# Mutating a minibinder against an archaeal DUF2203 protein

The surface this binder covers is mostly helical, with nonpolar side chains bordered by polar and charged ones, and a strand and loop along one edge. It belongs to a DUF2203 domain-containing protein from Nitrososphaeria.

Target sequence: MFDFFTPARANSILPQVRSKLVGILNQREKVLELQSELSLAIEENIGHEKFFRIKNQLNKSITEMYQQIEEIEKMGIIIKSFEEGLIDFAAKRFDEEVWLCWKLGEDKIRFWHRKDEGFIGRKPLSIKGTFDEDDLEDLR

Starting minibinder, 80 residues: SALLDLRLYTARVGARLAAGEPPLPRDVERLHEAYRALREERRRAGKPGLEEHVRQVVYIQLGDNPDVAERVLAIIAEAD

The predicted pose of the binder on its target:
């Protein structure tokens, strides 16, 4: 049985999700540093031992990063942009599967969009619809 | 970064292929996007050897399983 998010449920776990996202972004910075070290090692032909050590560190960091991403994905959450800190929560509006849209820095989830629209097309939850009565008034 | 994304999605696609499973469609899409972004970055910088660079990235990540590495390269090539 799959549980889509309601806005209330998504907001109740948002602090945990934010913490996981920040952890992933920190891991991403570590990967970027190792990637730069590896590129330099290749360009300077620094010898087999040092290259192999940096390569192994990079590969391990990549694996750790995608495992953290998988943890979020198992919750029904997708990272849409690492650089902008954009994530979407799988939800339903009427019979349509949609995304509850959140960006790092926003204090709560207030927007949604259709799967074909993305961040630019996001709409306030206050517009009436299938989201719970706390979010919408006009369509009840 | 295009290069980081290429490594990440190479790893994710490679892991499923190694397990005998088809890659997730979203991971393939992101792999293709990363490849195209990297191609454009190198074109603008006037850097030759894109194909060699991509092979290097894939083999650094997946060289212990060359059959999987070649399958990932084939998937990347579909972005052209």
């Amino acid at each position: 049985m799959f549980d889509f998010f309601t806005p209330a449920r998504a907001n109740s776990i948002l602090p945990q999700v934010r913490s996981k996202l920040v952890g992933i972004l920190n891991q991403r910075e570590k990967v970027l540093e190792l990637q730069s070290e590896l590129s330099l090692a290749i360009e300077e032909n620094i010898g087999h031992e040092k290259f192999f050590r940096i390569k192994n560190q990079l590969n391990k960091s990549i694996t750790e990063m995608y495992q953290q991403i998988e943890e979020i994905e198992k919750m029904g959450i997708i990272i849409k942009s690492f650089e902008e800190g954009l994530i979407d929560f799988a939800a339903k509006r009427f019979d349509e599967e949609v995304w509850l849209c959140w960006k790092l820095g926003e204090d709560k989830i207030r927007f949604w969009h259709r799967k074909d629209e993305g961040f630019i097309g996001r709409k306030p939850l206050s517009i009436k619809g299938t989201f719970d009565e706390d979010d919408l008034e006009d369509l009840r | 970064s295009a290069l980081l994304d290429l490594r990440l999605y190479t790893a994710r696609v490679g892991a499923r292929l190694a397990a005998g499973e088809p890659p997730l469609p979203r991971d393939v899409e992101r792999l293709h996007e990363a490849y195209r972004a990297l191609r454009e970055e190198r074109r603008r910088a006037g850097k030759p050897g894109l194909e060699e660079h991509v092979r290097q990235v894939v083999y650094i990540q997946l060289g212990d399983n060359p059959d999987v590495a070649e399958r990932v390269l084939a998937i990347i090539a579909e972005a052209d």

All structures and binding changes here are computed predictions, not measurements.

The binder's first helix lays Leu4, Arg7 and Leu8 along the target, its second reaches the target's strand, and its third contributes Ile60. Each candidate mutates the parent, the best binder so far.

## Ser1Gly, Arg7His and Arg30Ser

Against the parent, Ser1Gly with Arg7His and Arg30Ser is predicted to bind far more weakly. The binder shifts position, and the short His7 meets target Ile62 and Tyr66 instead of Gln35 and Leu58. Hydrogen bonds from binder positions 1 and 30 to target Glu83 and Ile79 also disappear, so the cause may be shared.

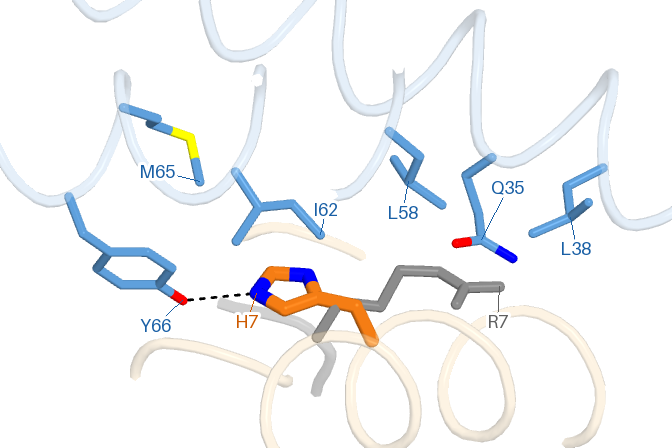
Arg7His near target Gln35, Leu58, Ile62 and Tyr66, with the old side chain gray, the new one orange and target residues blue. The close-ups each come from a single predicted structure, whose polar contacts are dashed; some don't hold up in repeat predictions, and the text doesn't count them.

## Leu3Phe and Ala11Asn

Predicted binding after Leu3Phe and Ala11Asn is much weaker. In the parent's first helix, Leu3 rests on target Gln35 and Ala11 on target Tyr66. Added bulk or polarity may fit poorly, but the candidate has no reliable placement to inspect.

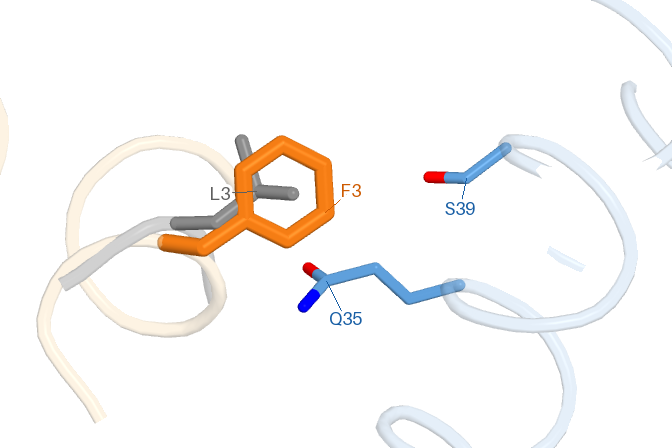
Leu3Phe, overlaid on the parent's pose, beside target Gln35 and Ser39.

## Ser1Asp and Asp80Asn

If we introduce Ser1Asp and Asp80Asn, we see tighter predicted binding. Ser1 has a backbone hydrogen bond to target Glu83, whereas Asp1 lies against target Leu32 and hydrogen-bonds to Gln35, whose amide suits a carboxylate partner. Position 80 makes no lasting contact either way, so Asp1 is the likelier contributor, though it is not tested alone. This candidate becomes the parent.

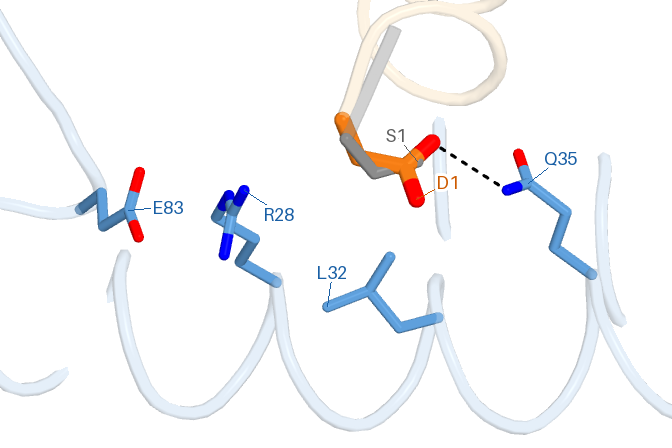
Ser1Asp among target Arg28, Leu32, Gln35 and Glu83.

## Arg26Leu, Gln56Trp and Gln61Glu

As a variant of the parent, Arg26Leu with Gln56Trp and Gln61Glu is a far weaker binder in the prediction. Leu26, in the second helix, keeps arginine's contact with target Ile78. In the third helix, Trp56 settles against target Ile42 and Phe51, while Glu61 remains peripheral. These contacts do not explain the loss.

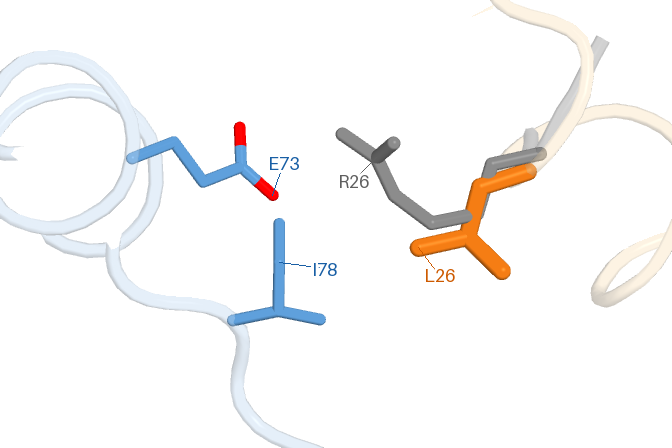
Arg26Leu beside target Glu73 and Ile78.

## Leu8Ile, Tyr9Phe and Gln61Met

The complex bearing Leu8Ile, Tyr9Phe and Gln61Met is expected to be much looser than the parent's. Leu8 nestles among target Tyr66, Ile69 and Phe82, but Ile8 reaches only Met65, suggesting that branching near the backbone suits this patch poorly. Phe9 loses tyrosine's faint touch on target Phe82, and Met61 meets target Ile62. Binder Arg30 and Ile60 also lose contacts with target Ile79 and Lys55, respectively.

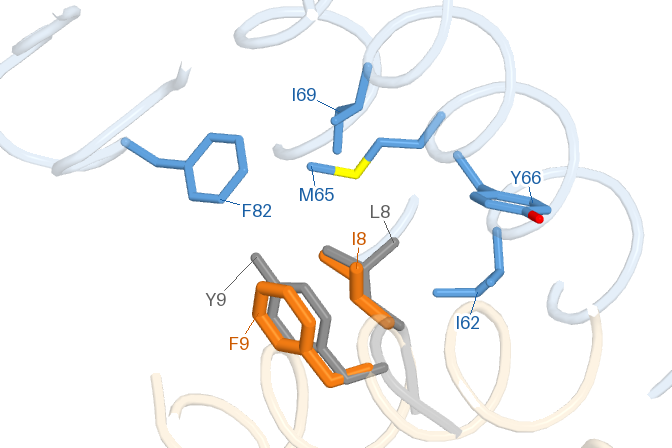
Leu8Ile and Tyr9Phe near target Met65, Tyr66, Ile69 and Phe82.

## Ala11Leu and Ala15Arg

Ala11Leu with Ala15Arg, compared with the parent, comes out about equivalent in predicted binding. Both longer side chains lean on target Tyr66, and binder Gln61 gains a hydrogen bond to target Asn59. However, binder Leu4 leaves target Met65 and Leu8 leaves Tyr66, so gains and losses may cancel. The parent stays.

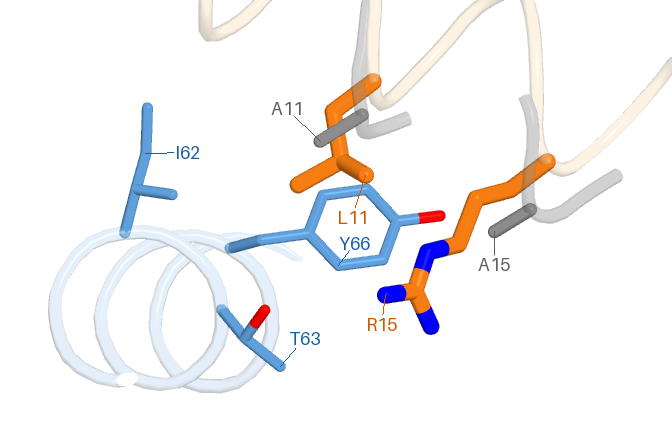
Ala11Leu and Ala15Arg near target Ile62, Thr63 and Tyr66.

## Arg7Lys and Arg26Gln

After Arg7Lys and Arg26Gln, computed binding is far weaker, with no dependable pose. The parent's Arg7 hydrogen-bonds to target Gln35 while lying across Leu58 and Ile62. Lysine keeps the charge but lacks the flat guanidinium group, which may matter here. Replacing Arg26, which rests on target Ile78, could also contribute.

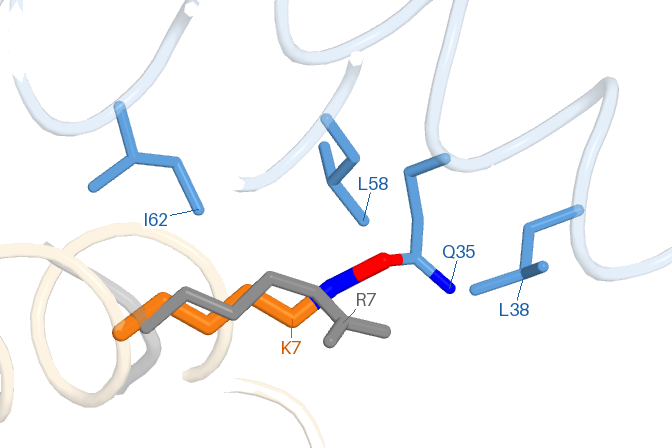
Arg7Lys among target Gln35, Leu38, Leu58 and Ile62.

## Asp1Val and Arg7Thr

Introducing Asp1Val and Arg7Thr gives much looser predicted binding. Both original residues hydrogen-bond to target Gln35. Valine's side chain cannot do so and threonine has little of arginine's reach, although the uncertain pose leaves this explanation an inference.

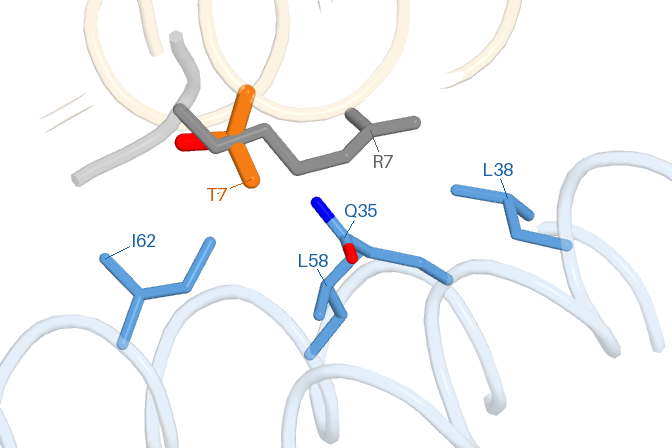
Arg7Thr near target Gln35, Leu38, Leu58 and Ile62.

## Arg7His and Arg12Leu

The variant with Arg7His and Arg12Leu is modelled as a weaker binder than the parent. Again the binder sits differently, with His7 hydrogen-bonded to target Tyr66 rather than Gln35. Arg12's contact with Tyr66 and salt bridge to target Glu73 give way to Leu12 touching target Ile42. Losing both arginines plausibly frees the helix to move.

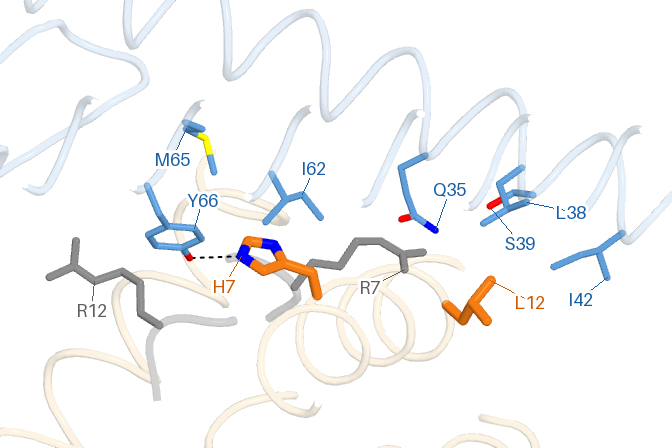
Arg7His and Arg12Leu near target Gln35, Ile42, Ile62 and Tyr66.

## Arg7Asn and Ala11Arg

With Arg7Asn and Ala11Arg, the modelled complex is likely far looser. Asn7 keeps the hydrogen bond to target Gln35 and the contact with Ile62, but no longer covers Leu58. Arg11 leaves target Tyr66 to touch Ile62 and hydrogen-bond with Thr63 and the Asn59 backbone. Extra polar contacts apparently do not replace the original packing.

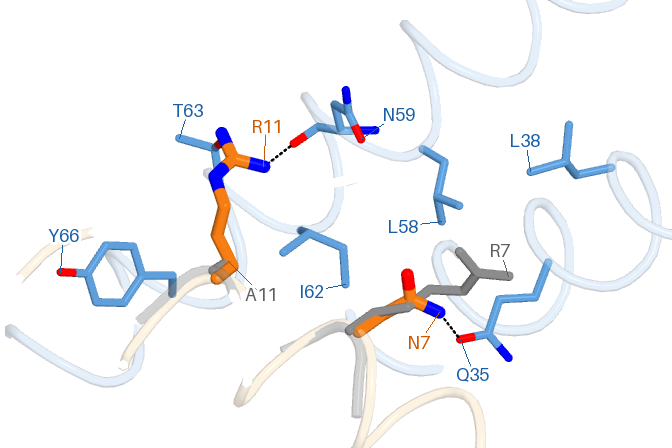
Arg7Asn and Ala11Arg near target Gln35, Leu58, Asn59, Ile62, Thr63 and Tyr66.

## Leu3Arg, Leu4Ser and Ala15Gly

Set against the parent, Leu3Arg with Leu4Ser and Ala15Gly is much weaker in predicted binding. No convincing pose emerges. Leu4 normally fills a nonpolar patch of target Val31, Leu32 and Met65, which a small, polar serine would leave uncovered. Arg3 adds charge beside target Gln35, and glycine may destabilize the first helix.

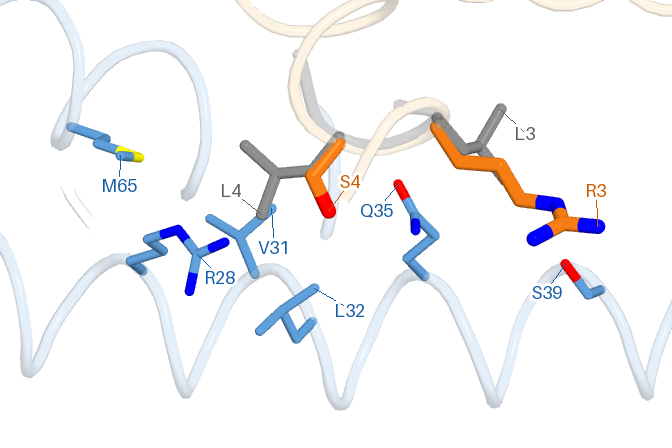
Leu4Ser and Leu3Arg, overlaid on the parent's pose, near target Val31, Leu32, Gln35 and Met65.

## Arg12Lys, Ala19Arg and Arg30Trp

Binding after Arg12Lys, Ala19Arg and Arg30Trp is predicted to be stronger. Lys12 stays on target Tyr66 and pairs with Glu70 as well as Glu73. Trp30 exchanges arginine's hydrogen bond to the target's Ile79 backbone for nonpolar contact with Ile78, while position 19 still has no stable contact. Either the charge pairing or the packing could help. All three mutations pass into the new parent.

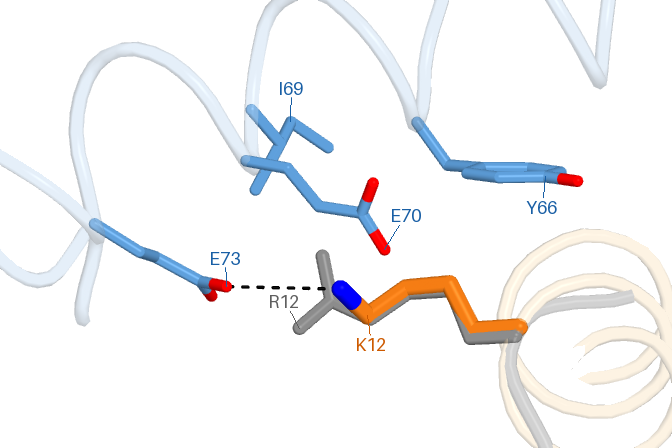
Arg12Lys beside target Tyr66, Ile69, Glu70 and Glu73.

## Leu4Thr and Leu8Phe

If we make Leu4Thr and Leu8Phe, predicted binding loosens greatly. These leucines cover adjoining nonpolar patches that share target Met65. Threonine may underfill one and phenylalanine crowd the other, but the pose is too uncertain to tell.

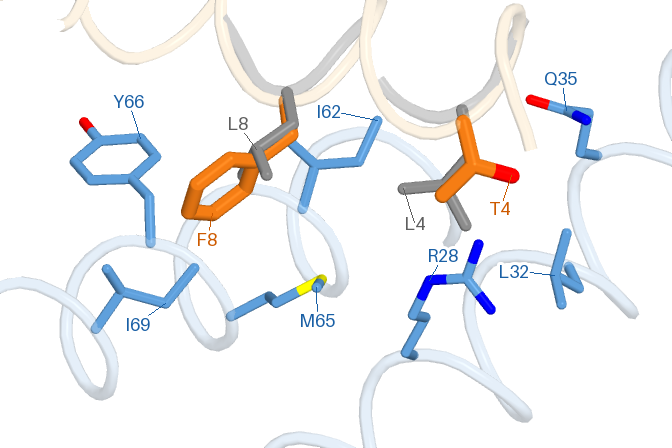
Leu8Phe and Leu4Thr, overlaid on the parent's pose, near target Leu32, Met65, Tyr66 and Ile69.

## Leu3Gln, Arg7Glu and Leu8Arg

Carrying Leu3Gln, Arg7Glu and Leu8Arg, this candidate is expected to be a far weaker binder. It finds no trustworthy placement. In the parent's arrangement, Arg8 would push a charge against target Ile69 and Phe82, while Glu7 would shorten the side chain and reverse its charge. Gln3 also removes a leucine from beside target Gln35.

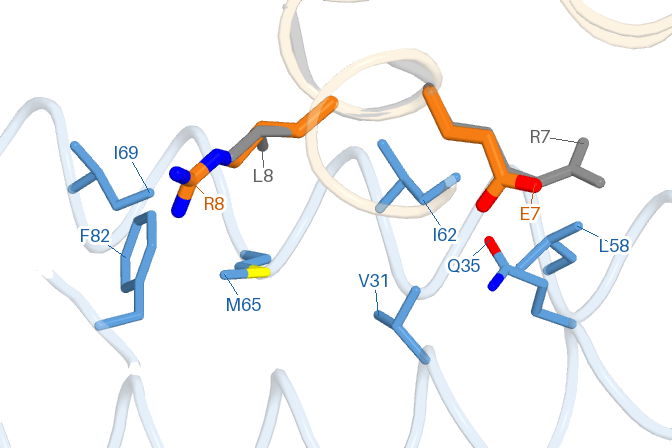
Leu8Arg and Arg7Glu, overlaid on the parent's pose, near target Gln35, Leu58, Ile69 and Phe82.

## Lys12Arg and Gln61Ala

The predicted complex with Lys12Arg and Gln61Ala is about as tight as the parent's. Arg12 keeps target Tyr66 and Glu73 but drops Glu70, and Ala61 gives up glutamine's contact with target Ile62. Binder Arg7 and Leu8 lose some packing, while binder Asp27 no longer lies near the like-charged target Glu73. The Glu70 bridge thus seems dispensable, and may not explain the earlier gain. The parent is kept.

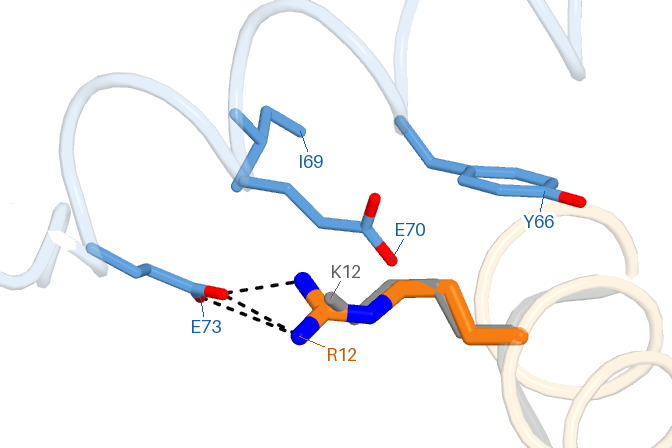
Lys12Arg beside target Tyr66, Glu70 and Glu73.

## Asp1Glu, Lys12Leu and Gln56Met

Relative to the parent, Asp1Glu with Lys12Leu and Gln56Met binds far more weakly in the calculation, and its pose is unresolved. Leucine cannot form salt bridges with target Glu70 and Glu73, a plausible cost. Glu1 also lengthens the side chain that meets target Gln35, while Met56 replaces a residue that only grazes target Ile42.

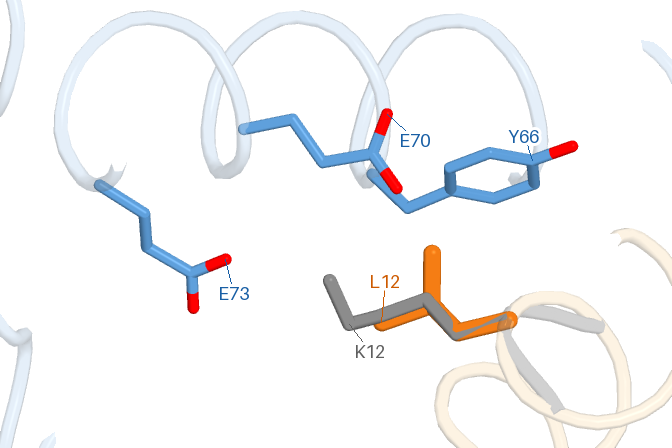
Lys12Leu, overlaid on the parent's pose, near target Tyr66, Glu70 and Glu73.

## Leu4Thr and Gln61Met

Following Leu4Thr and Gln61Met, modelled binding is much weaker. Thr4 hydrogen-bonds to target Gln35 but loses leucine's packing against Val31, Leu32 and Met65. Met61 keeps target Ile62 and adds Asn59, while binder Arg7 slips off Ile62. The uncovered patch is the likeliest cause, consistent with the other replacements of Leu4.

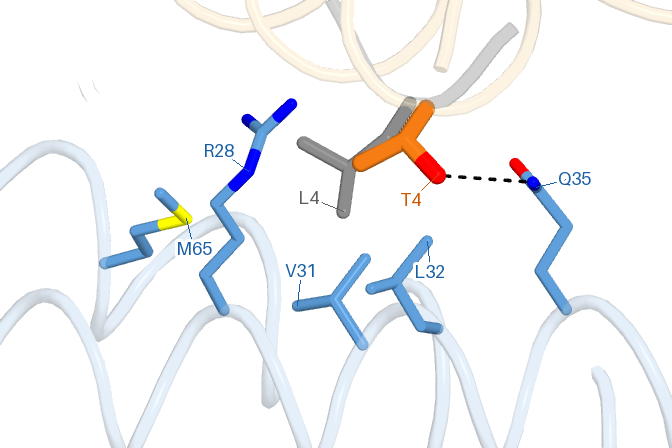
Leu4Thr among target Val31, Leu32, Gln35 and Met65.

## The resulting design

The best design carries Ser1Asp, Arg12Lys, Ala19Arg, Arg30Trp and Asp80Asn. It is predicted to bind more tightly than the start, with a confidently modelled interface.

Final sequence: DALLDLRLYTAKVGARLARGEPPLPRDVEWLHEAYRALREERRRAGKPGLEEHVRQVVYIQLGDNPDVAERVLAIIAEAN

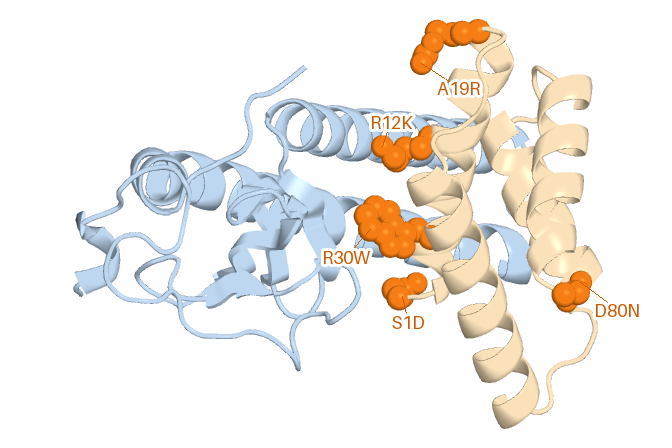
The final complex, with the target pale blue, the binder pale orange and side chains that differ from the start as orange spheres.

## What this target wants

Because mutations come in groups, these preferences are inferences. The predictions favor a first helix with leucine at position 4 on target Val31, Leu32 and Met65, and leucine at position 8 on target Met65, Tyr66, Ile69 and Phe82. Between them they favor Arg7, which combines a hydrogen bond to target Gln35 with packing on Leu58 and Ile62.

Around this core, they favor Asp1 near target Gln35, with Leu3 retained, alanine or leucine at position 11, and lysine or arginine at position 12 facing target Glu73. Binder Arg26 and Trp30 cover target Ile78. Binder Ile60, never mutated, rests on target Leu38 and Lys55.

The predictions argue against polar residues at position 4, reshaping or charging position 8, replacing Arg7 even with lysine, and removing the positive charge at position 12. New contacts at the rim appear to be little compensation when the central packing is lost.